# Reshaping a nanobody against a phage tail assembly chaperone

The starting design is a 124-residue nanobody, modelled against a mostly helical face of phage tail assembly chaperone G from Planococcus. The target sequence may be just one domain of that protein.

Target: MRKLVIRIYTEGKIKKFTAPRFVSWDTFNKTMVMQKEFDSDAPNEVVLPKCYPLVCSIFGHQFTVEQLEQGYDIKEILIKTSEALNYVISTADLSNRGEVVPFEGRRKRSSKTYINRG

Starting nanobody: QVQLVESGGGLVQAGGSLRLSCAASRRTLSLPAMAWFRQAPGKEREFVAKILWNFGLATYGDSVKGRFTISRDKGKNTVYLQMDSLKPEDTAVYYCAAGRSYSDLDDPDGPDYWGQGTQVTVSS

Modelled complex:
């Protein structure tokens, strides 16, 4: 299983945090609610403030919302939120589905091209 | 499972425009990001553009910056590549790709899934 990591400037230095490997019901439910909001085309101004509590929850509250707001690059929060959502959803989805999309399971070389005949 | 299907390729004169589409069979749960790559005959696959699905954040390859625009339509599970000011050097097979990591999606080894490709030919 892949790791989810975040680096936050706090207390005068960069600290690294790793998301817990388990996903609580509370975190999963918040993730599903947020994904529905993304699917509804809500403006980024509405969604952006909600990214911070969600990321904090996914990381097990190892840091506060205030620490994240003050110590994380605003250009990077959208990317991190998207990766964090994928982490939670993929963890739960693998437990409920027979279908797996392993990152390392694809044996692609730079000279090989997949041709879809479908 | 995820299936990516490109369309919109064709023949166009230099200076013209073309829009490619990539429909994803299922967009939501494993794939935060999508990209376009291209491959001209005898050359290696080249990154063109990538987009963060939920927010529309986009990054472009240097050779297409300012001329190409990547976008998406969440309701149709589709990513687009608007190609303007086309040059003969843009002639290639264009591939849609999808992956779990936005940061890695500009590397040919980064995507988890690839489409079949669509030919774009730009005549002088």
């Amino acid at each position: 299983m892949r790791k989810l990591v975040i680096r936050i400037y706090t207390e005068g230095k960069i600290k690294k945090f790793t998301a817990p490997r388990f996903v609580s019901w509370d975190t999963f439910n918040k993730t599903m609610v947020m994904q529905k909001e993304f699917d509804s085309d809500a403006p980024n101004e509405v969604v952006l403030p909600k990214c911070y509590p969600l990321v904090c929850s996914i990381f097990g509250h190892q840091f506060t919302v205030e620490q994240l707001e003050q110590g994380y690059d605003i250009k990077e929060i959208l990317i991190k939120t998207s990766e964090a959502l994928n982490y939670v959803i993929s963890t739960a989805d693998l437990s409920n589905r027979g279908e797996v999309v392993p990152f390392e399971g694809r044996r692609k070389r730079s000279s090989k091209t997949y041709i879809n005949r479908g | 499972q995820v299936q990516l299907v490109e369309s919109g390729g064709g023949l166009v004169q230099a200076g013209g425009s073309l829009r490619l589409s990539c429909a994803a069979s299922r967009r939501t749960l494993s794939l935060p990001a999508m990209a376009w790559f291209r491959q001209a005959p005898g050359k290696e696959r080249e990154f063109v553009a990538k987009i963060l699905w939920n927010f529309g954040l986009a990054t472009y390859g240097d050779s297409v910056k300012g001329r190409f625009t990547i976008s998406r339509d969440k309701g149709k599970n589709t990513v687009y590549l608007q190609m303007d000011s086309l040059k003969p050097e843009d002639t290639a097979v264009y591939y849609c790709a999808a992956g779990r990591s936005y940061s890695d999606l500009d590397d040919p080894d980064g995507p988890d899934y690839w489409g079949q490709g669509t030919q774009v030919t730009v005549s002088s």

Numbering runs sequentially along each chain, with no antibody scheme. In the binder's CDR2 loop, F55 nestles among target F38, N44, V47, C51, L78 and T81, with L52, N54 and L57 also touching the surface. CDR1 lies along target S82, N86 and I89, while Y102 of CDR3 rests on target I79. Framework residue K74 forms a salt bridge with target D41.

All structures and binding changes here are computed predictions, not measurements. Each variant is compared with the parent sequence, meaning the best design up to that point. Every replacement is in the binder.

## 1. L52→P

L52 in CDR2 lies against target L78, I79 and S82. Is L52→P an upgrade? No, it is a large predicted downgrade, with no reliable placement for the binder. Proline probably gives up leucine's hydrophobic reach, and it may also strain the backbone.

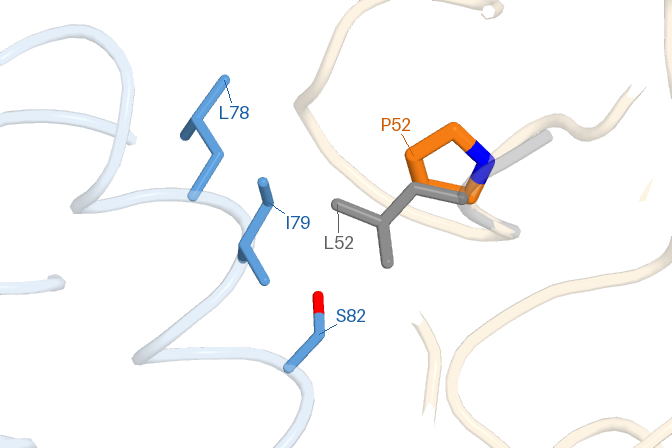
L52→P overlaid on the parent's pose near target L78, I79 and S82, with the old side chain gray, the new one orange and target residues blue. Only one of the repeated predictions is pictured each time, with dashes for its possible hydrogen bonds; the text goes by what most predictions agree on, which may be fewer bonds.

## 2. P32→K/L52→S/Y113→E

P32 in CDR1 touches target S82 and N86, L52 covers target L78, I79 and S82, and Y113 in CDR3 has no steady contact. Do these replacements bring about stronger binding? No, predicted binding weakens sharply, and the docking becomes uncertain. A small, polar serine plausibly suits the hydrophobic patch poorly, though either new charge could contribute.

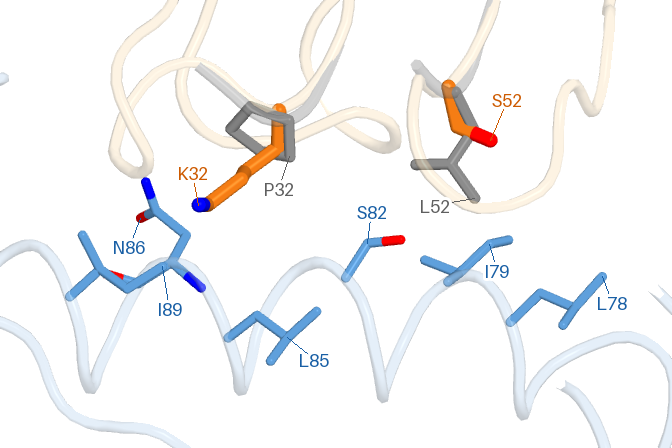
P32→K and L52→S overlaid on the parent's pose, near target L78, I79, S82 and N86.

## 3. R26→Y

R26 in CDR1 has no consistent partner on the target. Gain, loss or no change from R26→Y? A predicted loss. The tyrosine only grazes target E99 and the binder shifts, but the contacts offer no clear explanation.

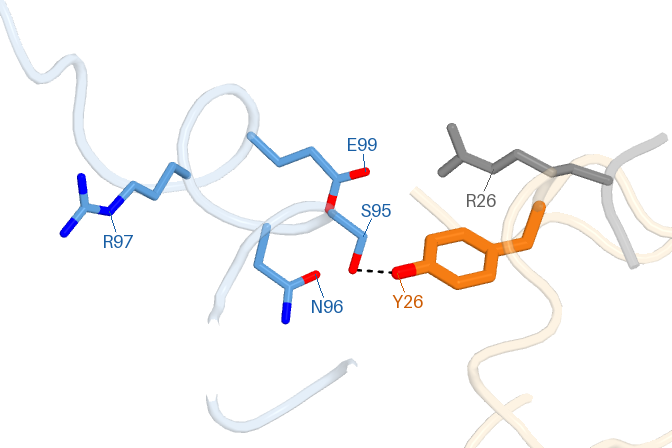
R26→Y near target S95, N96, R97 and E99.

## 4. N54→L

N54 in CDR2 hydrogen-bonds to target Q35 and leans on target F38. Would the N54→L variant outcompete the parent sequence for the target? Yes, the prediction suggests it would, and it becomes the new parent.

Leucine gives up the hydrogen bond but stays against F38, whose aromatic ring probably prefers a nonpolar neighbour. The pose also adjusts, letting binder R27 pair with target D93 and binder P32 reach target E83.

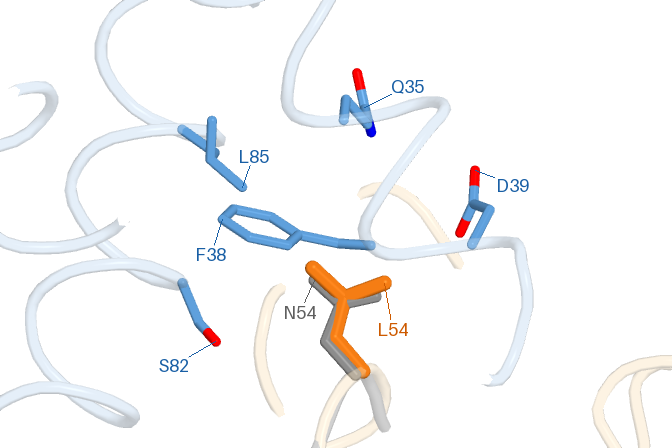
N54→L beside target Q35, F38 and D39.

## 5. R27→W/L31→D/Y102→F

In CDR1, R27 forms a salt bridge with target D93 and L31 brushes target N86. Y102 rests on target I79 and shares a backbone hydrogen bond with target E83. Is binding worse or better with these replacements? Worse, as modelled.

W27 finds no steady partner, D31 stays peripheral, and F102 keeps only I79. As the binder moves, its F55 also loses a backbone hydrogen bond with target N44. The lost polar interactions may outweigh the new packing of binder L29 on target Q35 and I89.

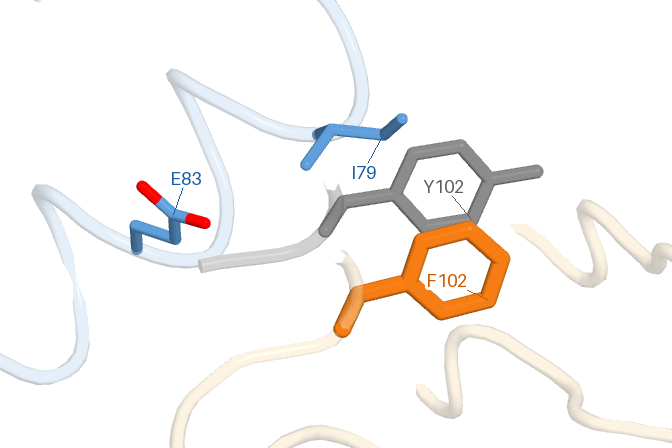
Y102→F beside target I79 and E83.

## 6. T28→D/P32→I/S103→Y

T28 in CDR1 makes no steady contact, P32 meets target S82, E83 and N86, and S103 in CDR3 just reaches target E83. Is this set an upgrade? Yes, a predicted upgrade, and all three replacements carry forward.

I32 keeps proline's partners, D28 remains unengaged, and Y103 lies on target I79 while hydrogen-bonding to target E76. In the shifted pose, binder R27 trades target D93 for D39, L29 packs against target I89, and R100 no longer sits close to the like charge of target R2. Any of these changes could help, so no single replacement earns the credit.

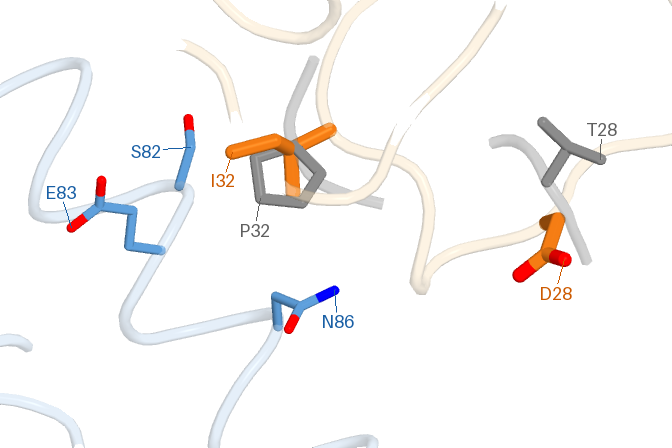
P32→I and T28→D, with target S82, E83 and N86.

## 7. L29→P/L31→Q/L54→R

L29 in CDR1 spans target Q35 and I89, L31 skims target N86, and L54 sits against target F38 and D39. Does this combination strengthen binding relative to the parent sequence? No, binding is expected to weaken.

R54 makes a salt bridge with D39 and touches target F38 and L85. However, P29 only grazes N86, Q31 has no steady contact, and binder I32 loses target E83 and N86. The new charge pair apparently cannot make up for a looser CDR1.

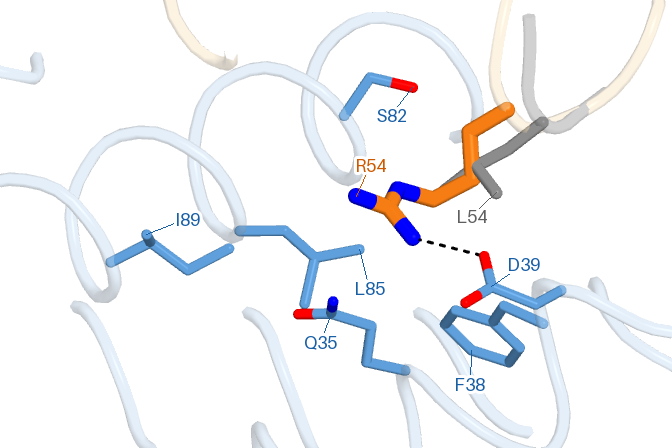
L54→R among target Q35, F38, D39 and L85.

## 8. F55→T

F55 fits among target F38, N44, V47, L78 and T81, and has a backbone hydrogen bond with N44. Is F55→T a gain, a loss or no change? A large predicted loss, leaving no trustworthy pose. Threonine is probably too small and polar to fill the largely hydrophobic pocket that holds the ring.

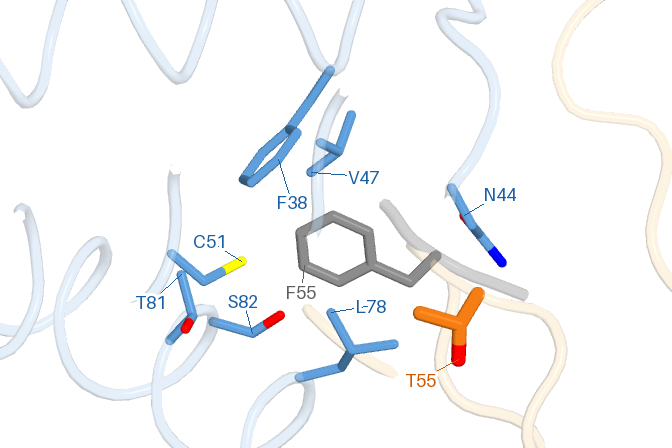
F55→T amid target F38, N44, V47, C51, L78 and T81.

## 9. S30→T/L54→V/Y103→N

S30 in CDR1 shares a backbone hydrogen bond with target N86. L54 contacts target F38 and D39, and Y103 engages target E76 and I79. Would this variant outcompete the parent sequence? No, it is predicted to lose.

T30 keeps the bond, V54 holds F38 but not D39, and N103 only brushes target I79 and E83. Binder F55 picks up target C51 as the pose shifts. Thinner packing may be responsible, but this variant cannot show which position matters.

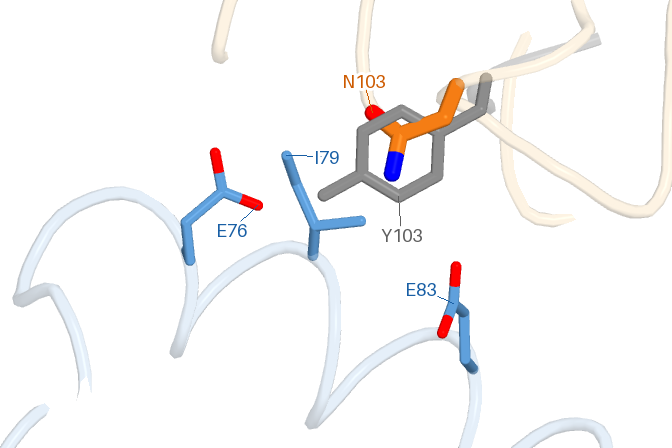
Y103→N near target E76, I79 and E83.

## 10. M34→R/L54→G/Y103→D

M34 in CDR1 has no steady contact, while L54 covers target F38 and D39 and Y103 meets target E76 and I79. Does binding get worse or better with this trio? The prediction says worse.

R34 remains out of contact, G54 hardly reaches the target, and D103 puts a negative charge beside target E83. Binder S30 and I32 both lose target N86, although F55 gains target C51. Repulsion and lost packing are both plausible causes.

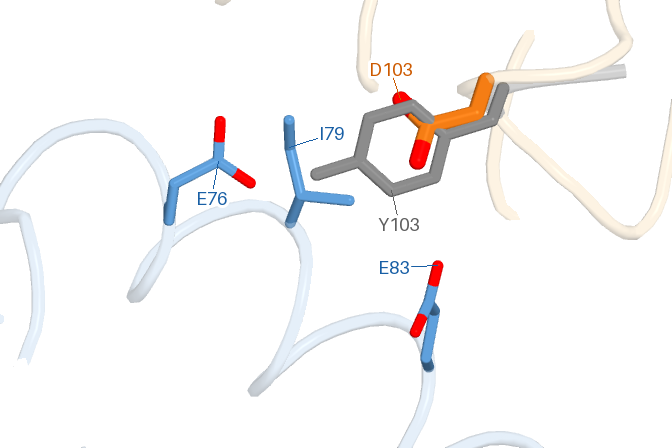
Y103→D near target E76, I79 and E83.

## 11. R100→H

R100 in CDR3 makes only glancing contact with target N86. Is R100→H an upgrade? No, more of a sidegrade in the prediction, so the parent sequence stays. The pose shifts and H100 gains a backbone hydrogen bond with N86, which seems to add little overall.

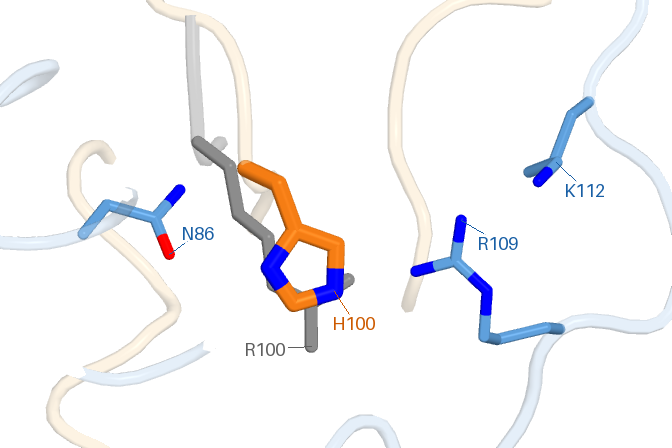
R100→H with target N86, R109 and K112.

## 12. L52→I/F55→N/Y103→H

L52 lies on target L78, I79 and S82, F55 occupies the pocket by target F38 and V47, and Y103 touches target E76 and I79. Do these replacements yield stronger binding? No, modelled binding falls steeply and no dependable pose emerges. Given the result with threonine, a small polar residue at 55 is the leading suspect. Isoleucine at 52 cannot be judged separately.

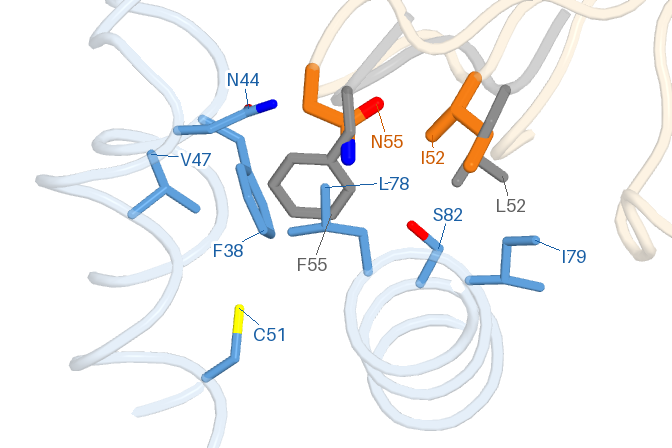
F55→N and L52→I, with target F38, N44, V47, L78 and I79.

## 13. L29→E/S30→T/L52→R

L29 touches target Q35 and I89, S30 has its backbone bond with target N86, and L52 covers target L78, I79 and S82. Gain, loss or no change from this set? A heavy predicted loss, with the binder's position unresolved. Two leucines on partly hydrophobic surfaces become charged, and burying either charge would probably be costly.

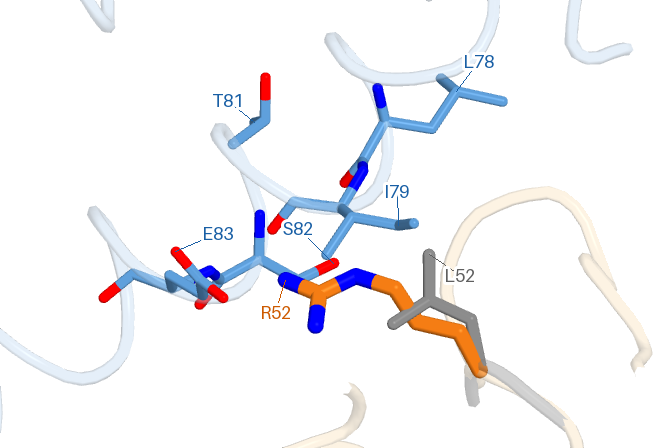
L52→R overlaid on the parent's pose, near target L78, I79, S82 and E83.

## 14. L52→F

L52 is seated against target L78, I79 and S82. Would the L52→F variant beat the parent sequence to the target? No, it is expected to lose badly, and it finds no convincing pose. Phenylalanine is hydrophobic too, so shape probably matters here as well, with the broad ring fitting poorly where leucine sits.

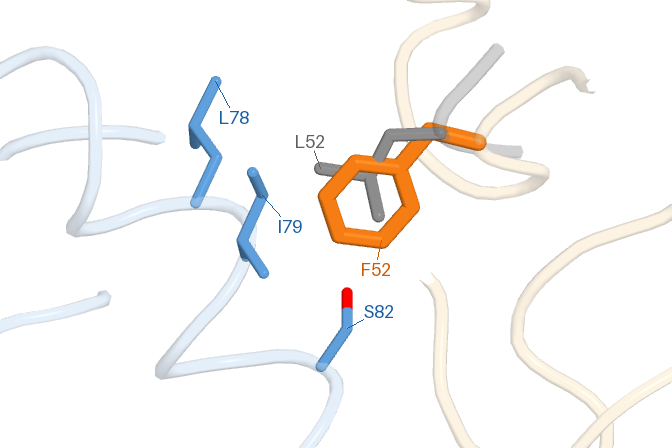
L52→F beside target L78, I79 and S82.

## 15. Y103→N

Y103 hydrogen-bonds to target E76 and rests on target I79. Is binding worse or better with Y103→N alone? Neither, as computed binding is about the same, and the parent sequence is kept.

N103 only skims target E76, I79 and E83, so tyrosine's contacts look dispensable. The loss in variant 9 therefore more likely comes from its other replacements, or from the combination.

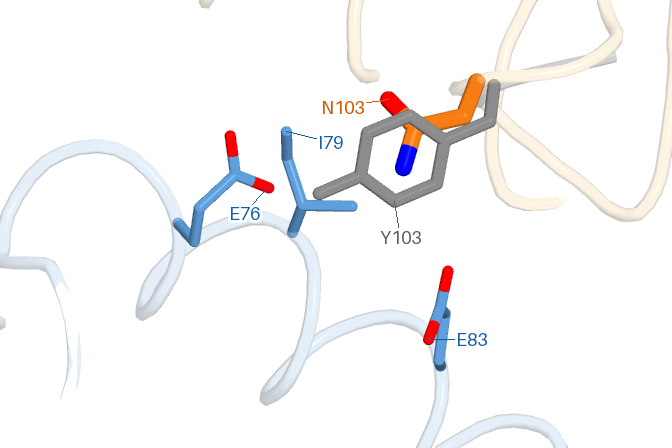
Y103→N with target E76, I79 and E83.

## 16. R100→M

R100 sits at the rim of the interface, just reaching target N86. Is R100→M an upgrade? No, it is a predicted sidegrade and is not retained. M100 merely brushes target R2, which suggests that the positive charge at this position matters little.

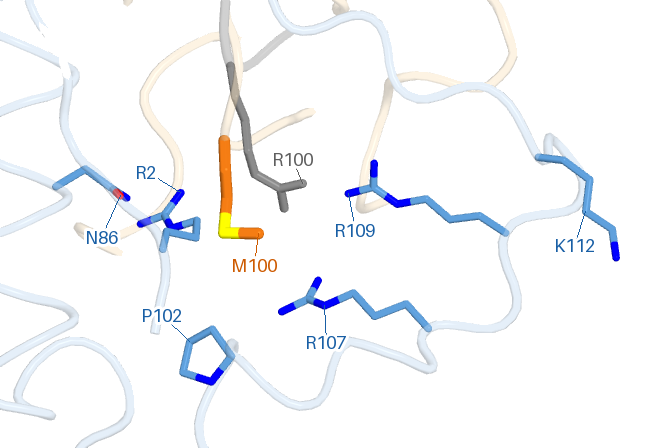
R100→M near target R2, N86, R109 and K112.

## 17. R27→P/L29→W/Y103→F

R27 forms a salt bridge with target D39, L29 contacts target Q35 and I89, and Y103 engages target E76 and I79. Does this set bring about stronger binding than the parent's? No, predicted binding weakens.

P27 has no steady contact, W29 adds target M32 to leucine's partners, and F103 touches target I79 and R117. The pose moves, and binder K74 swaps a hydrogen bond to the target S40 backbone for a salt bridge with target D41. Since asparagine is tolerated at 103, the CDR1 replacements are the likelier cause.

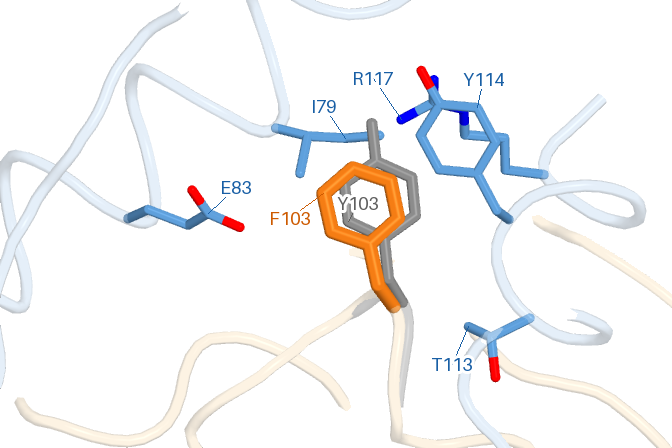
Y103→F near target I79, E83 and R117, with the old binder overlaid on the new pose.

## 18. S30→T/R100→N/G110→A

S30 shares a backbone hydrogen bond with target N86, R100 grazes that same residue, and G110 in CDR3 has no steady contact. Do these make a gain, a loss or no change? A predicted gain, and the variant becomes the parent sequence.

T30 preserves the bond, N100 lightly touches target R2 and N86, and A110 stays off the target. The pose shifts and binder L52 loses target S82. These contacts do not explain the improvement, and none of the three replacements is tested alone.

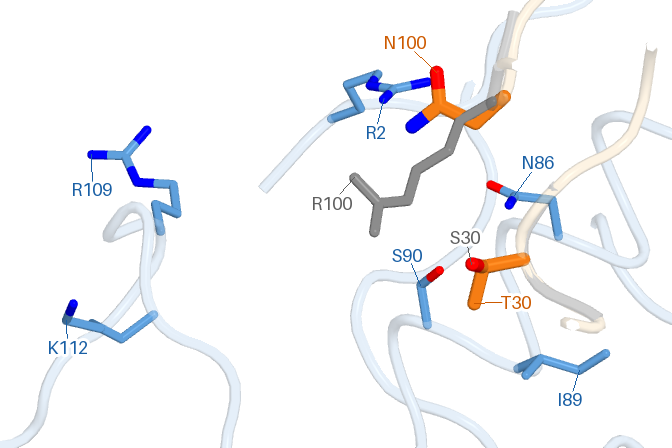
S30→T and R100→N, with target R2, N86, I89 and S90.

## What this target wants from a binder

The best design overall carries T28→D/S30→T/P32→I/N54→L/R100→N/S103→Y/G110→A. It is predicted to bind far better than the starting design, with a confidently modelled interface.

Final nanobody: QVQLVESGGGLVQAGGSLRLSCAASRRDLTLIAMAWFRQAPGKEREFVAKILWLFGLATYGDSVKGRFTISRDKGKNTVYLQMDSLKPEDTAVYYCAAGNSYYDLDDPDAPDYWGQGTQVTVSS

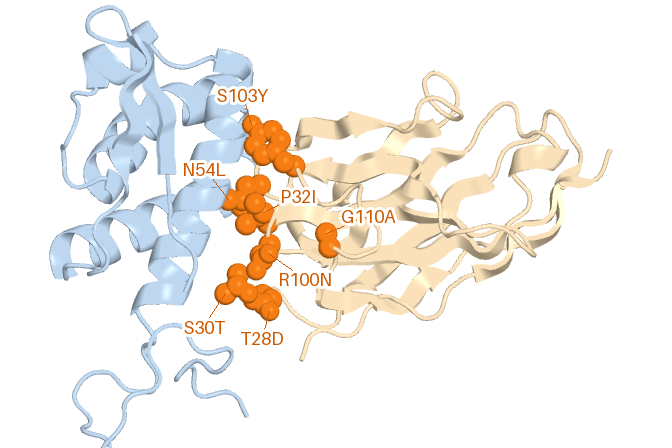
The whole final complex, with the target pale blue, the binder pale orange and side chains that differ from the start as orange spheres.

The predictions favor a hydrophobic CDR2 at the heart of the interface. Binder position 55 suits an aromatic ring in the pocket lined by target F38, V47 and L78. Position 52 suits leucine against target L78 and I79, and every variant that replaces it fares far worse. At 54, leucine beside target F38 is the only individually demonstrated improvement in the models.

Around that core, the favored design keeps R27 paired with target D39, L29 on target I89, and T30 and I32 at target N86, although the evidence for these comes from combined replacements. Binder L57, Y102 and Y103 gather on target I79. Positions 100 and 103 are more forgiving, accepting histidine or methionine at 100 and asparagine at 103.

The predictions argue against small polar residues at 55 and against proline or a bulky ring at 52. More tentatively, they discourage shrinking 54, putting charges on the hydrophobic patches, or placing an acidic side chain beside target E83.